Target, a HigA family addiction module antidote protein from Enterobacterales: MTKHNPPHAGEIIADIMEDLDIGIRELARALAVAPSSASHMVAGLTSITPEMAIKLSAVLGSTPAMWLRIQAAYDLDRAEKAVDLSVLNSRYKPEPL

Starting antibody Fv, numbered sequentially along each chain: VH: DVQLQESGPSLVKPSQTLSLTCSVTGDLVSRRSSSWIRKFPGNRLEYMGYVMRSGYKEYNPSLKSRISITRDTSKNQYYLDLNSVTTEDTATYYCANGIPKYWGQGTLVTVSA VL: DIVLTQSPATLSVTPGNSVSLSCRASQSIRNFLHWYQQKSHESPRLLIKFASTLESGIPSRFSGSGSGTDFTLSINSVETEDFGMYFCQQSKNFIATFGGGTKLEIK

Here is the predicted structure of the unmutated complex.
Amino acid sequence: MTKHNPPHAGEIIADIMEDLDIGIRELARALAVAPSSASHMVAGLTSITPEMAIKLSAVLGSTPAMWLRIQAAYDLDRAEKAVDLSVLNSRYKPEPL
Amino acid sequence: DVQLQESGPSLVKPSQTLSLTCSVTGDLVSRRSSSWIRKFPGNRLEYMGYVMRSGYKEYNPSLKSRISITRDTSKNQYYLDLNSVTTEDTATYYCANGIPKYWGQGTLVTVSA
Amino acid sequence: DIVLTQSPATLSVTPGNSVSLSCRASQSIRNFLHWYQQKSHESPRLLIKFASTLESGIPSRFSGSGSGTDFTLSINSVETEDFGMYFCQQSKNFIATFGGGTKLEIK
């Protein structure tokens, strides 16, 4: 599966910034956040909250749901690589055992 | 300098697939968004879609069931495929990247029986 | 969809005079509006980004103003090389939209 590394939302934000030729300070100003908050978000160090998804939709476009879906896809991919299914208790489906 | 050049057929029959190539020189196709824009008779411009350098894609909703934009980084090219064309798809097609900042020369594609 | 309405459709001007071109958005796009020039048989050229920021290499007789829904491109002392089509474009949405254009022609 060549599509198992979905981008974090910050990568998409950075792609838009590159296409629009804008920097962190202009993005932060547009989102009404501190420049450090914008920088951390673009670097993928913070998750997209519902509040930020609304702001991103208003500033960069699309919908809050789409921004949250981008974040969820990234989080799920990472979780699938970290979760060890072999330790799960299979006896929930009454086994036997 | 960044240069983009469209290539492909100038005449396509209705119901066929329109396939165009954008060749990029002076930059890597993987470094910027790769987009297609068309200009209809009467000077109306339509943004068709793009693929970002991260691999993220968006297509114009009016075209979403018919359009595909792909790229080949080894050839430094990207492509437009538009399925099931009609005469309403007659337009000058531009490849572009950036805002867009860089545009190709444009290629006229006529859809006619 | 964000609709951009440009007016007038055609603007006739004598070189040396100044003109203003209008672009109105159907909803607020803050300052994410860009202006392009397209001369006959040429590709569009970016003039102004973010409503008012002059792109590198563009003559200072071009300027942009506005925010929200109402935007203006101004050309001070029009030169013969300035005749052609002018388009506005919004980048607030992931899929951009363009205005219908204003043709600037010699009077």

All structures and effects on binding described here were predicted by computation, and none was measured.

## Round 1: heavy-chain M52N

In CDR-H2, M52 lay against I12, D15 and I16 on a target helix. With asparagine there, predicted affinity fell sharply. The complex could not be modelled reliably, but a short, polar amide was probably a poor cover for the hydrophobic isoleucines. The starting design remained the current lead.

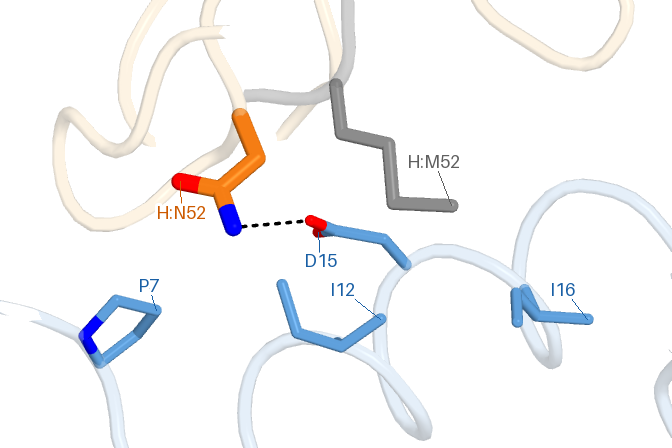
Heavy-chain M52N near target P7, I12, D15 and I16, with the old side chain gray, the new one orange and target residues blue. Dashes in these pictures mark polar contacts in a single prediction; some don't hold up in repeat predictions, and the text doesn't count them.

## Round 2: heavy-chain S54N and light-chain N93Y

Heavy-chain S54 hydrogen-bonded to target D15 through both backbone and side chain, while light-chain N93 in CDR-L3 only grazed target G61. The pair was expected to reduce affinity greatly and was dropped. No dependable binding mode emerged. Asparagine may have disturbed the bonds to D15, although the bulky tyrosine could also have been responsible.

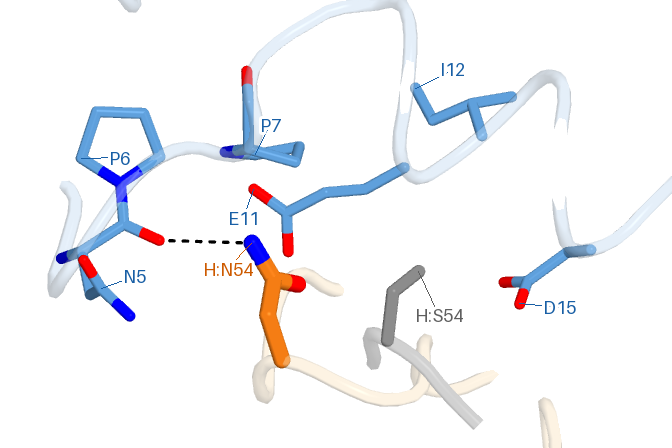
Heavy-chain S54N near target P7, E11, I12 and D15.

## Round 3: light-chain F94L

F94 in CDR-L3 rested against target S62 and M66. Predicted affinity was essentially unchanged with leucine, and the current lead stood. L94 kept both partners, while heavy-chain R53 gained contact with target E18 and heavy-chain Y56 with target P7. This arrangement apparently did not need an aromatic ring at position 94.

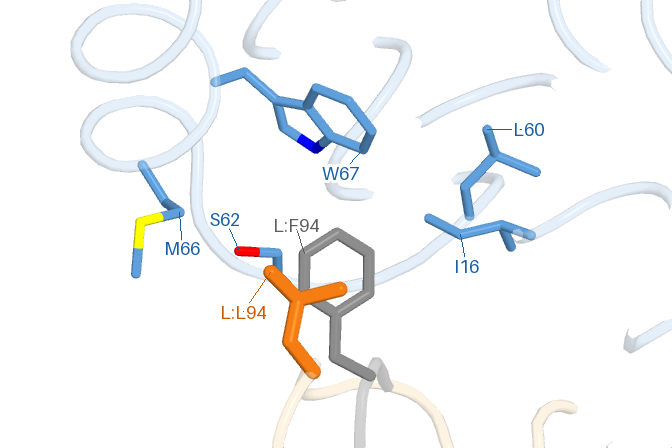
Light-chain F94L near target I16, L60, S62, M66 and W67.

## Round 4: light-chain S91T

S91, also in CDR-L3, only brushed target L20. Threonine left predicted affinity about level and was not kept. It made no consistent contact with the target, suggesting that this position contributed little.

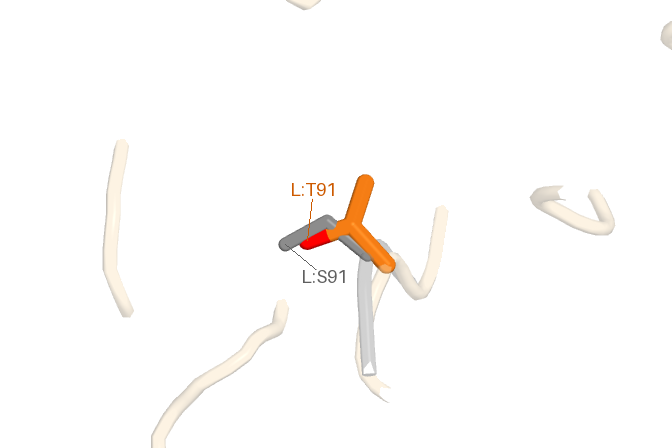
Light-chain S91T, with the old binder overlaid on the new pose and no target residue near enough to draw.

## Round 5: light-chain F94D

This mutation put an acid in place of the ring touching target S62 and M66. Predicted affinity held steady, so F94 stayed. D94 hydrogen-bonded to S62 and still touched M66. Meanwhile, heavy-chain R31 formed a salt bridge with target E18, which heavy-chain R53 also contacted. These gains may have offset the lost ring, or the site may have been exposed enough to tolerate a charge.

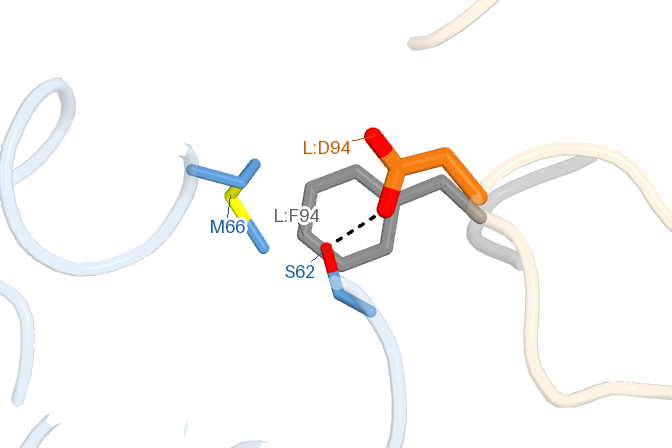
Light-chain F94D near target S62 and M66, with the old binder overlaid on the new pose.

## Round 6: heavy-chain R32N/Y56F

R32 in CDR-H1 formed a salt bridge with target E18, and Y56 in CDR-H2 covered target I12, M66 and I70. Together the mutations had little effect on predicted affinity, and neither was carried forward. N32 had no stable partner, while F56 retained I12 and I70. Both changes may have been neutral, or a gain from one may have masked a loss from the other.

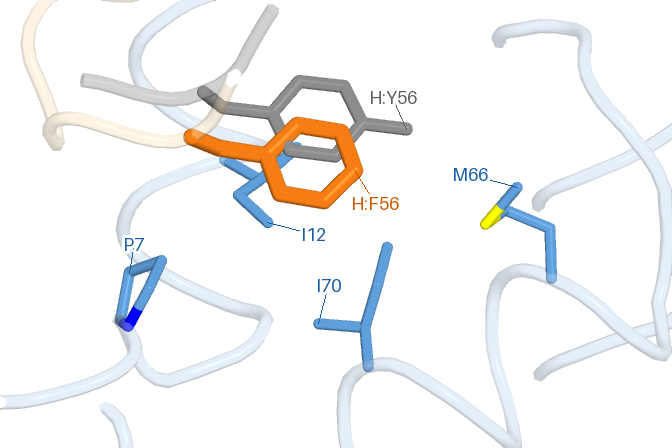
Heavy-chain Y56F near target P7, I12, M66 and I70.

## Round 7: heavy-chain Y56A

Alanine removed the ring that lay over target I12, M66 and I70. Predicted affinity decreased steeply, and the mutation was discarded. The variant's placement on the target was uncertain. A methyl group presumably could not span this hydrophobic patch as tyrosine and phenylalanine had.

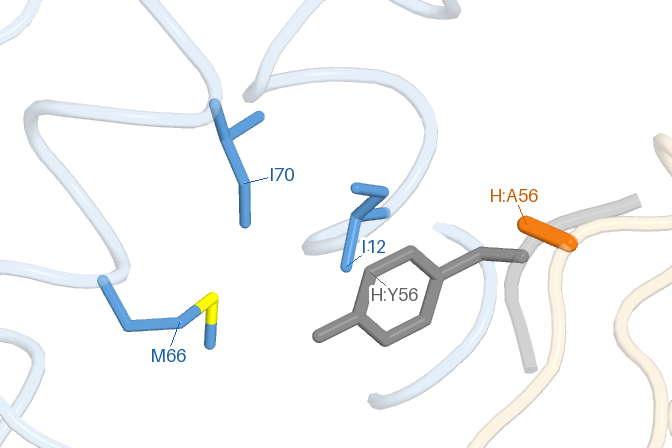
Heavy-chain Y56A near target I12, M66 and I70, with the variant overlaid on the earlier pose.

## Round 8: heavy-chain S54D and light-chain K92L

Heavy-chain S54 bonded to target D15. Light-chain K92 in CDR-L3 hydrogen-bonded to the backbone of target A58 and paired its own backbone with that of target G61. The combination was expected to reduce affinity severely and was set aside. Without a trustworthy modelled complex, the cause stayed open: aspartate could have repelled D15, and leucine lacked the amine with which lysine donates hydrogen bonds.

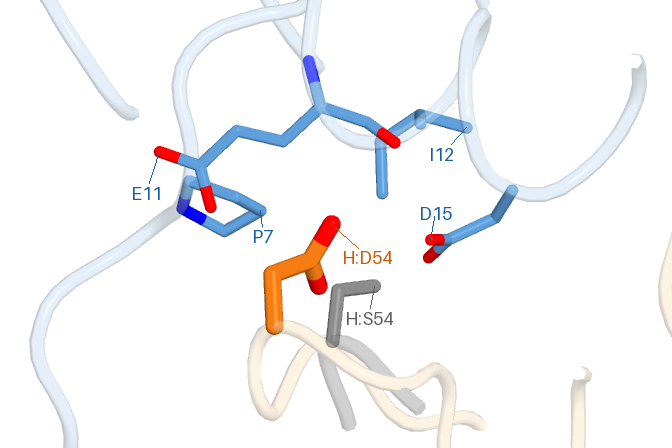
Heavy-chain S54D near target P7, E11, I12 and D15.

## Round 9: heavy-chain Y56F and light-chain R30I

Heavy-chain Y56 covered target I12, M66 and I70, whereas light-chain R30 in CDR-L1 made only glancing contact with target A30. Predicted affinity rose substantially, and this variant became the current lead.

F56 sat against target P7, I12 and I70, and I30 met target A58. Heavy-chain R53 also gained contact and a salt bridge with target E18. Both new side chains plausibly suited their nonpolar partners better, but this round could not divide the credit.

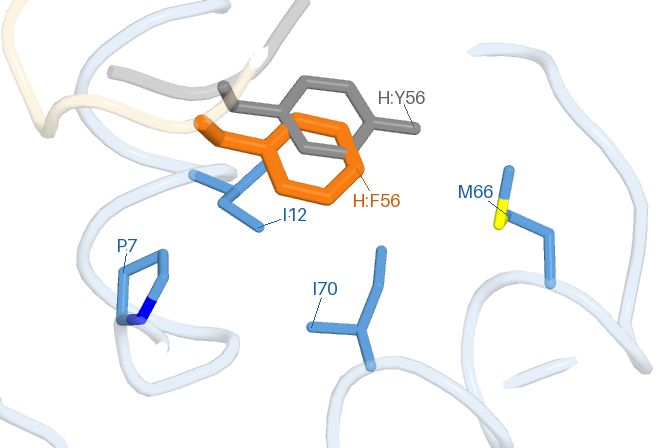
Heavy-chain Y56F near target P7, I12, M66 and I70.

## Round 10: heavy-chain S33T

S33 in CDR-H1 held target D19 with backbone and side-chain hydrogen bonds. Threonine was expected to enhance affinity and joined the current lead. T33 made the same bonds, so the contacts did not explain the gain. Its extra methyl may have steadied the hydroxyl in a bonding orientation.

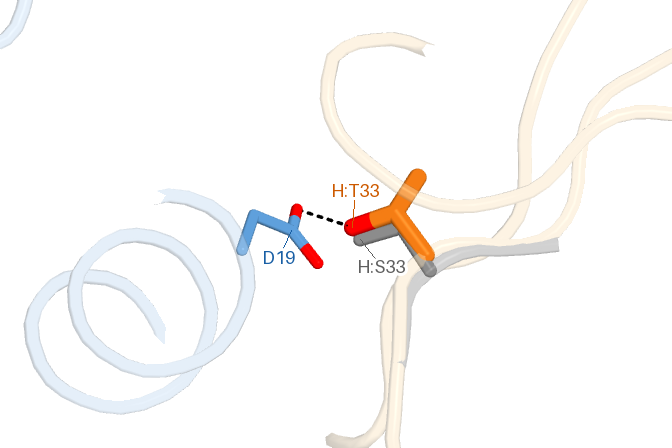
Heavy-chain S33T beside target D19.

## Round 11: light-chain F94L

In the current lead, F94 now lay against target I16, G61, S62 and W67. This time predicted affinity decreased with leucine, and phenylalanine was retained. L94 touched only S62 and M66, as in round 3. The ring had since gained hydrophobic partners that leucine did not reach, which probably explained why a once neutral mutation now carried a cost.

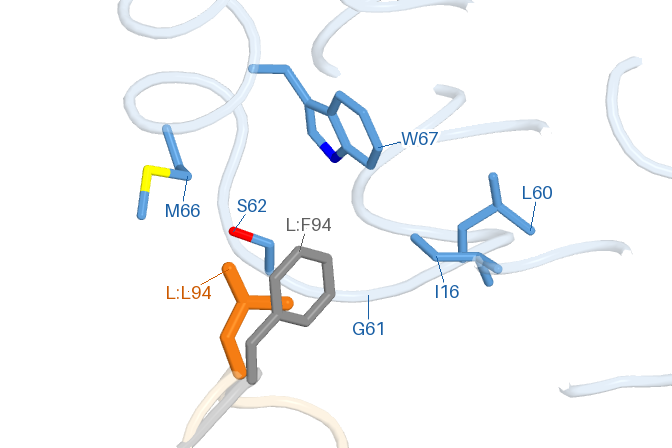
Light-chain F94L near target I16, L60, G61, S62, M66 and W67.

## Round 12: light-chain K92R

K92 by now hydrogen-bonded to target S57 and to the backbone of target S62, with which its own backbone also paired. Arginine made no appreciable difference to predicted affinity and was not adopted. R92 bonded to the backbones of S57 and S62 and preserved the backbone pairing. Either long, basic hydrogen-bond donor seemed able to serve here.

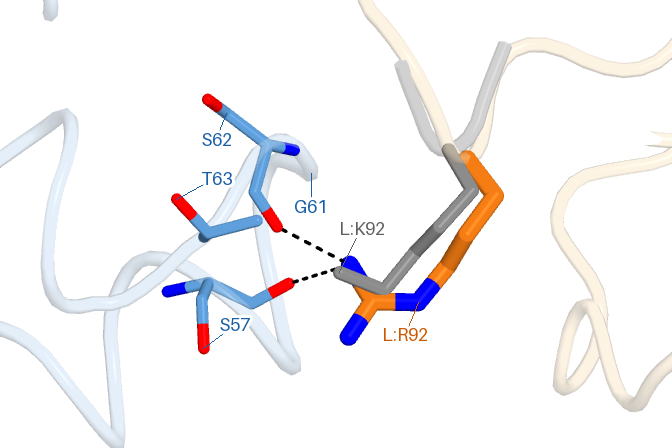
Light-chain K92R near target S57, G61, S62 and T63.

## Round 13: heavy-chain K101R

K101 in CDR-H3 was only just in contact with target D21. With arginine, predicted affinity stayed about the same, as did the current lead. R101 did form a salt bridge with D21, but an ion pair on a target loop may have repaid little more than the cost of displacing water.

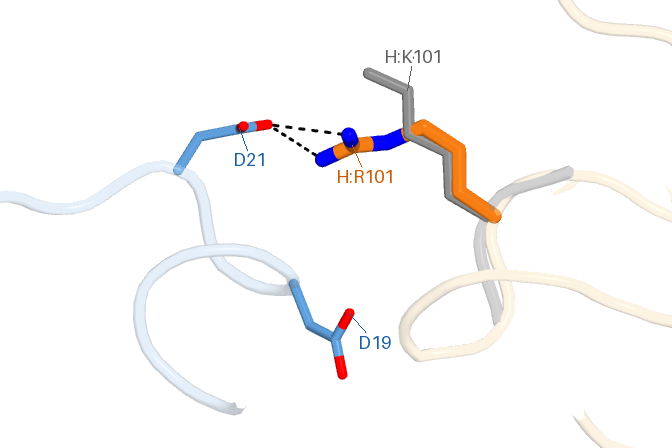
Heavy-chain K101R near target D19 and D21.

## Round 14: heavy-chain F56Y

This reversion restored the hydroxyl to the ring contacting target P7, I12 and I70. Predicted affinity fell, so F56 stayed. Y56 kept P7 and I12 but lost I70, while light-chain F94 picked up target M66. The hydroxyl probably fitted poorly against the nonpolar patch. This single mutation showed that phenylalanine helped in this background, though it left the contribution of light-chain I30 unresolved.

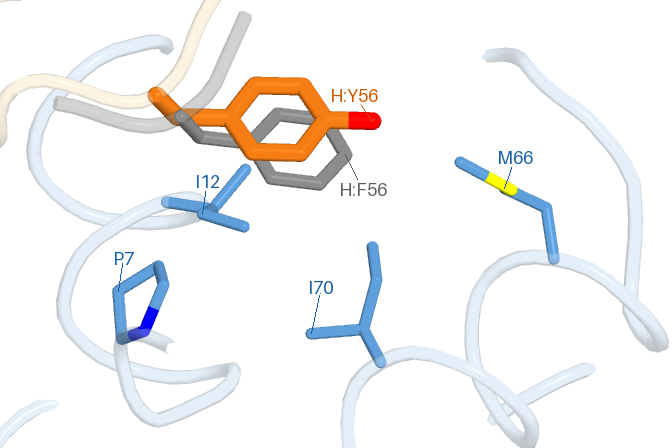
Heavy-chain F56Y near target P7, I12, M66 and I70.

## Round 15: heavy-chain S54P/F56L

S54 touched target P7 and E11 besides bonding to D15, and F56 covered target P7, I12 and I70. A large decrease in predicted affinity followed, and the pair was rejected.

P54 instead met target H4, with a backbone hydrogen bond, and L56 kept only I12. Heavy-chain R53 gained a backbone bond to D15 but lost its salt bridge with target E18. Proline has neither a hydroxyl nor a backbone NH to offer D15, and leucine covers less surface than phenylalanine, so either could have caused the loss.

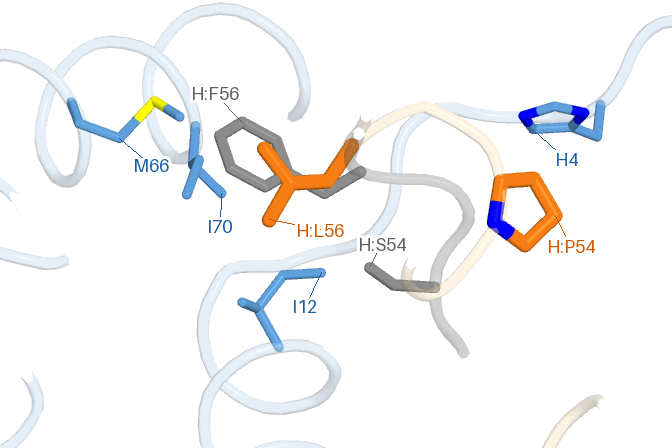
Heavy-chain S54P/F56L near target H4, I12, M66 and I70, with the old binder overlaid on the new pose.

## Round 16: light-chain K92A

Alanine truncated the lysine that bonded to target S57 and S62. This was expected to reduce affinity markedly, and K92 was kept. A92 retained only the backbone pairing with S62. Elsewhere, heavy-chain I99 lost target D19, and light-chain F94 lost target I16 while gaining M66. Given that arginine was tolerated, side-chain hydrogen bonds from position 92 likely helped seat the wider interface.

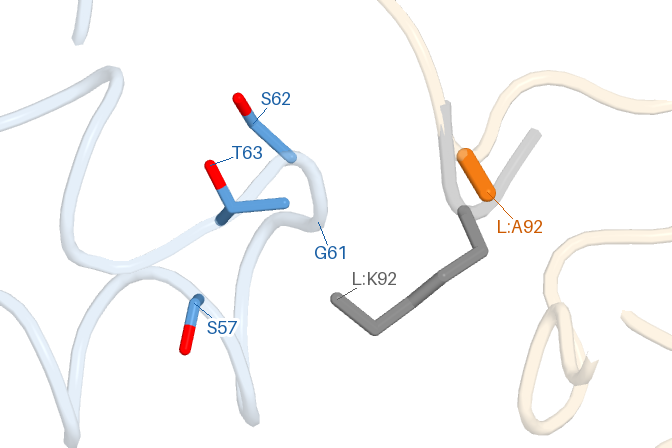
Light-chain K92A near target S57, G61, S62 and T63.

## Round 17: light-chain F94W

Tryptophan enlarged the ring lying against target I16, G61, S62 and W67. Predicted affinity increased, making this variant the current lead. W94 kept those partners, reached target I12 and I70, and hydrogen-bonded to the backbone of target L60. The indole probably filled the hydrophobic site more fully while offering an NH donor that phenylalanine lacked.

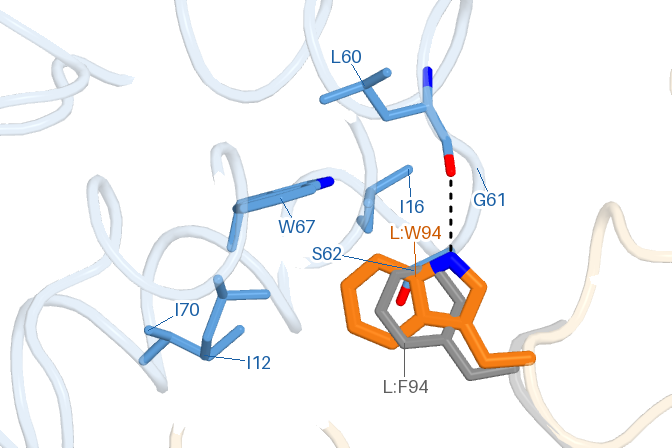
Light-chain F94W near target I12, I16, L60, G61, S62, W67 and I70.

## The final design

The best design carried heavy-chain S33T/Y56F and light-chain R30I/F94W. Its interface was modelled with confidence, and its predicted affinity was far above that of the starting antibody.

Final sequence: VH: DVQLQESGPSLVKPSQTLSLTCSVTGDLVSRRTSSWIRKFPGNRLEYMGYVMRSGFKEYNPSLKSRISITRDTSKNQYYLDLNSVTTEDTATYYCANGIPKYWGQGTLVTVSA VL: DIVLTQSPATLSVTPGNSVSLSCRASQSIINFLHWYQQKSHESPRLLIKFASTLESGIPSRFSGSGSGTDFTLSINSVETEDFGMYFCQQSKNWIATFGGGTKLEIK

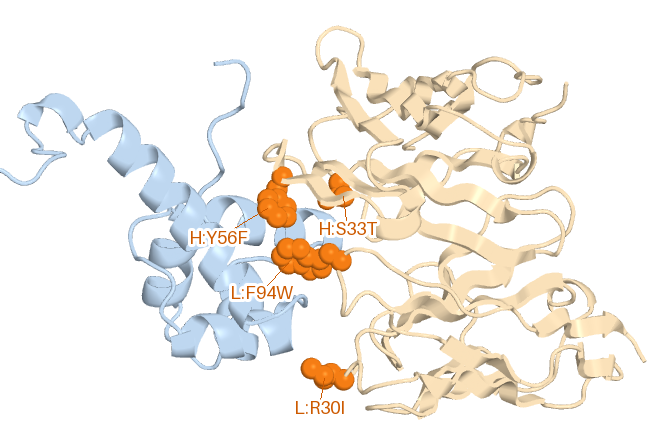
The final complex, with the target pale blue, the binder pale orange and side chains that differ from the start shown as orange spheres.

## What the target wanted from a binder

The predictions favored broad hydrophobic coverage of target I12, I16, W67 and I70, supplied by heavy-chain M52 and F56 and light-chain W94. Heavy-chain position 56 did best with a ring lacking a hydroxyl. Light-chain position 94 was permissive at first, but rewarded a large aromatic once it reached I16 and W67. Light-chain I30, F32 and F50 added nonpolar contact at target A58–G61 and L20, although none was tested alone.

The target's acidic helix was matched by hydrogen-bond donors and positive charges: heavy-chain T33 at D19, S54 at D15, and R31 and R53 at E18, with R53 also bridging to D15. Near target S57 and S62, the predictions favored lysine or arginine at light-chain position 92. An added salt bridge to target D21 brought no predicted gain.

The clearest choices to avoid were asparagine at heavy-chain 52 and alanine at heavy-chain 56 or light-chain 92. Every replacement of heavy-chain S54 also came with a large predicted loss, but always alongside another mutation, so keeping that serine was prudent rather than proven necessary.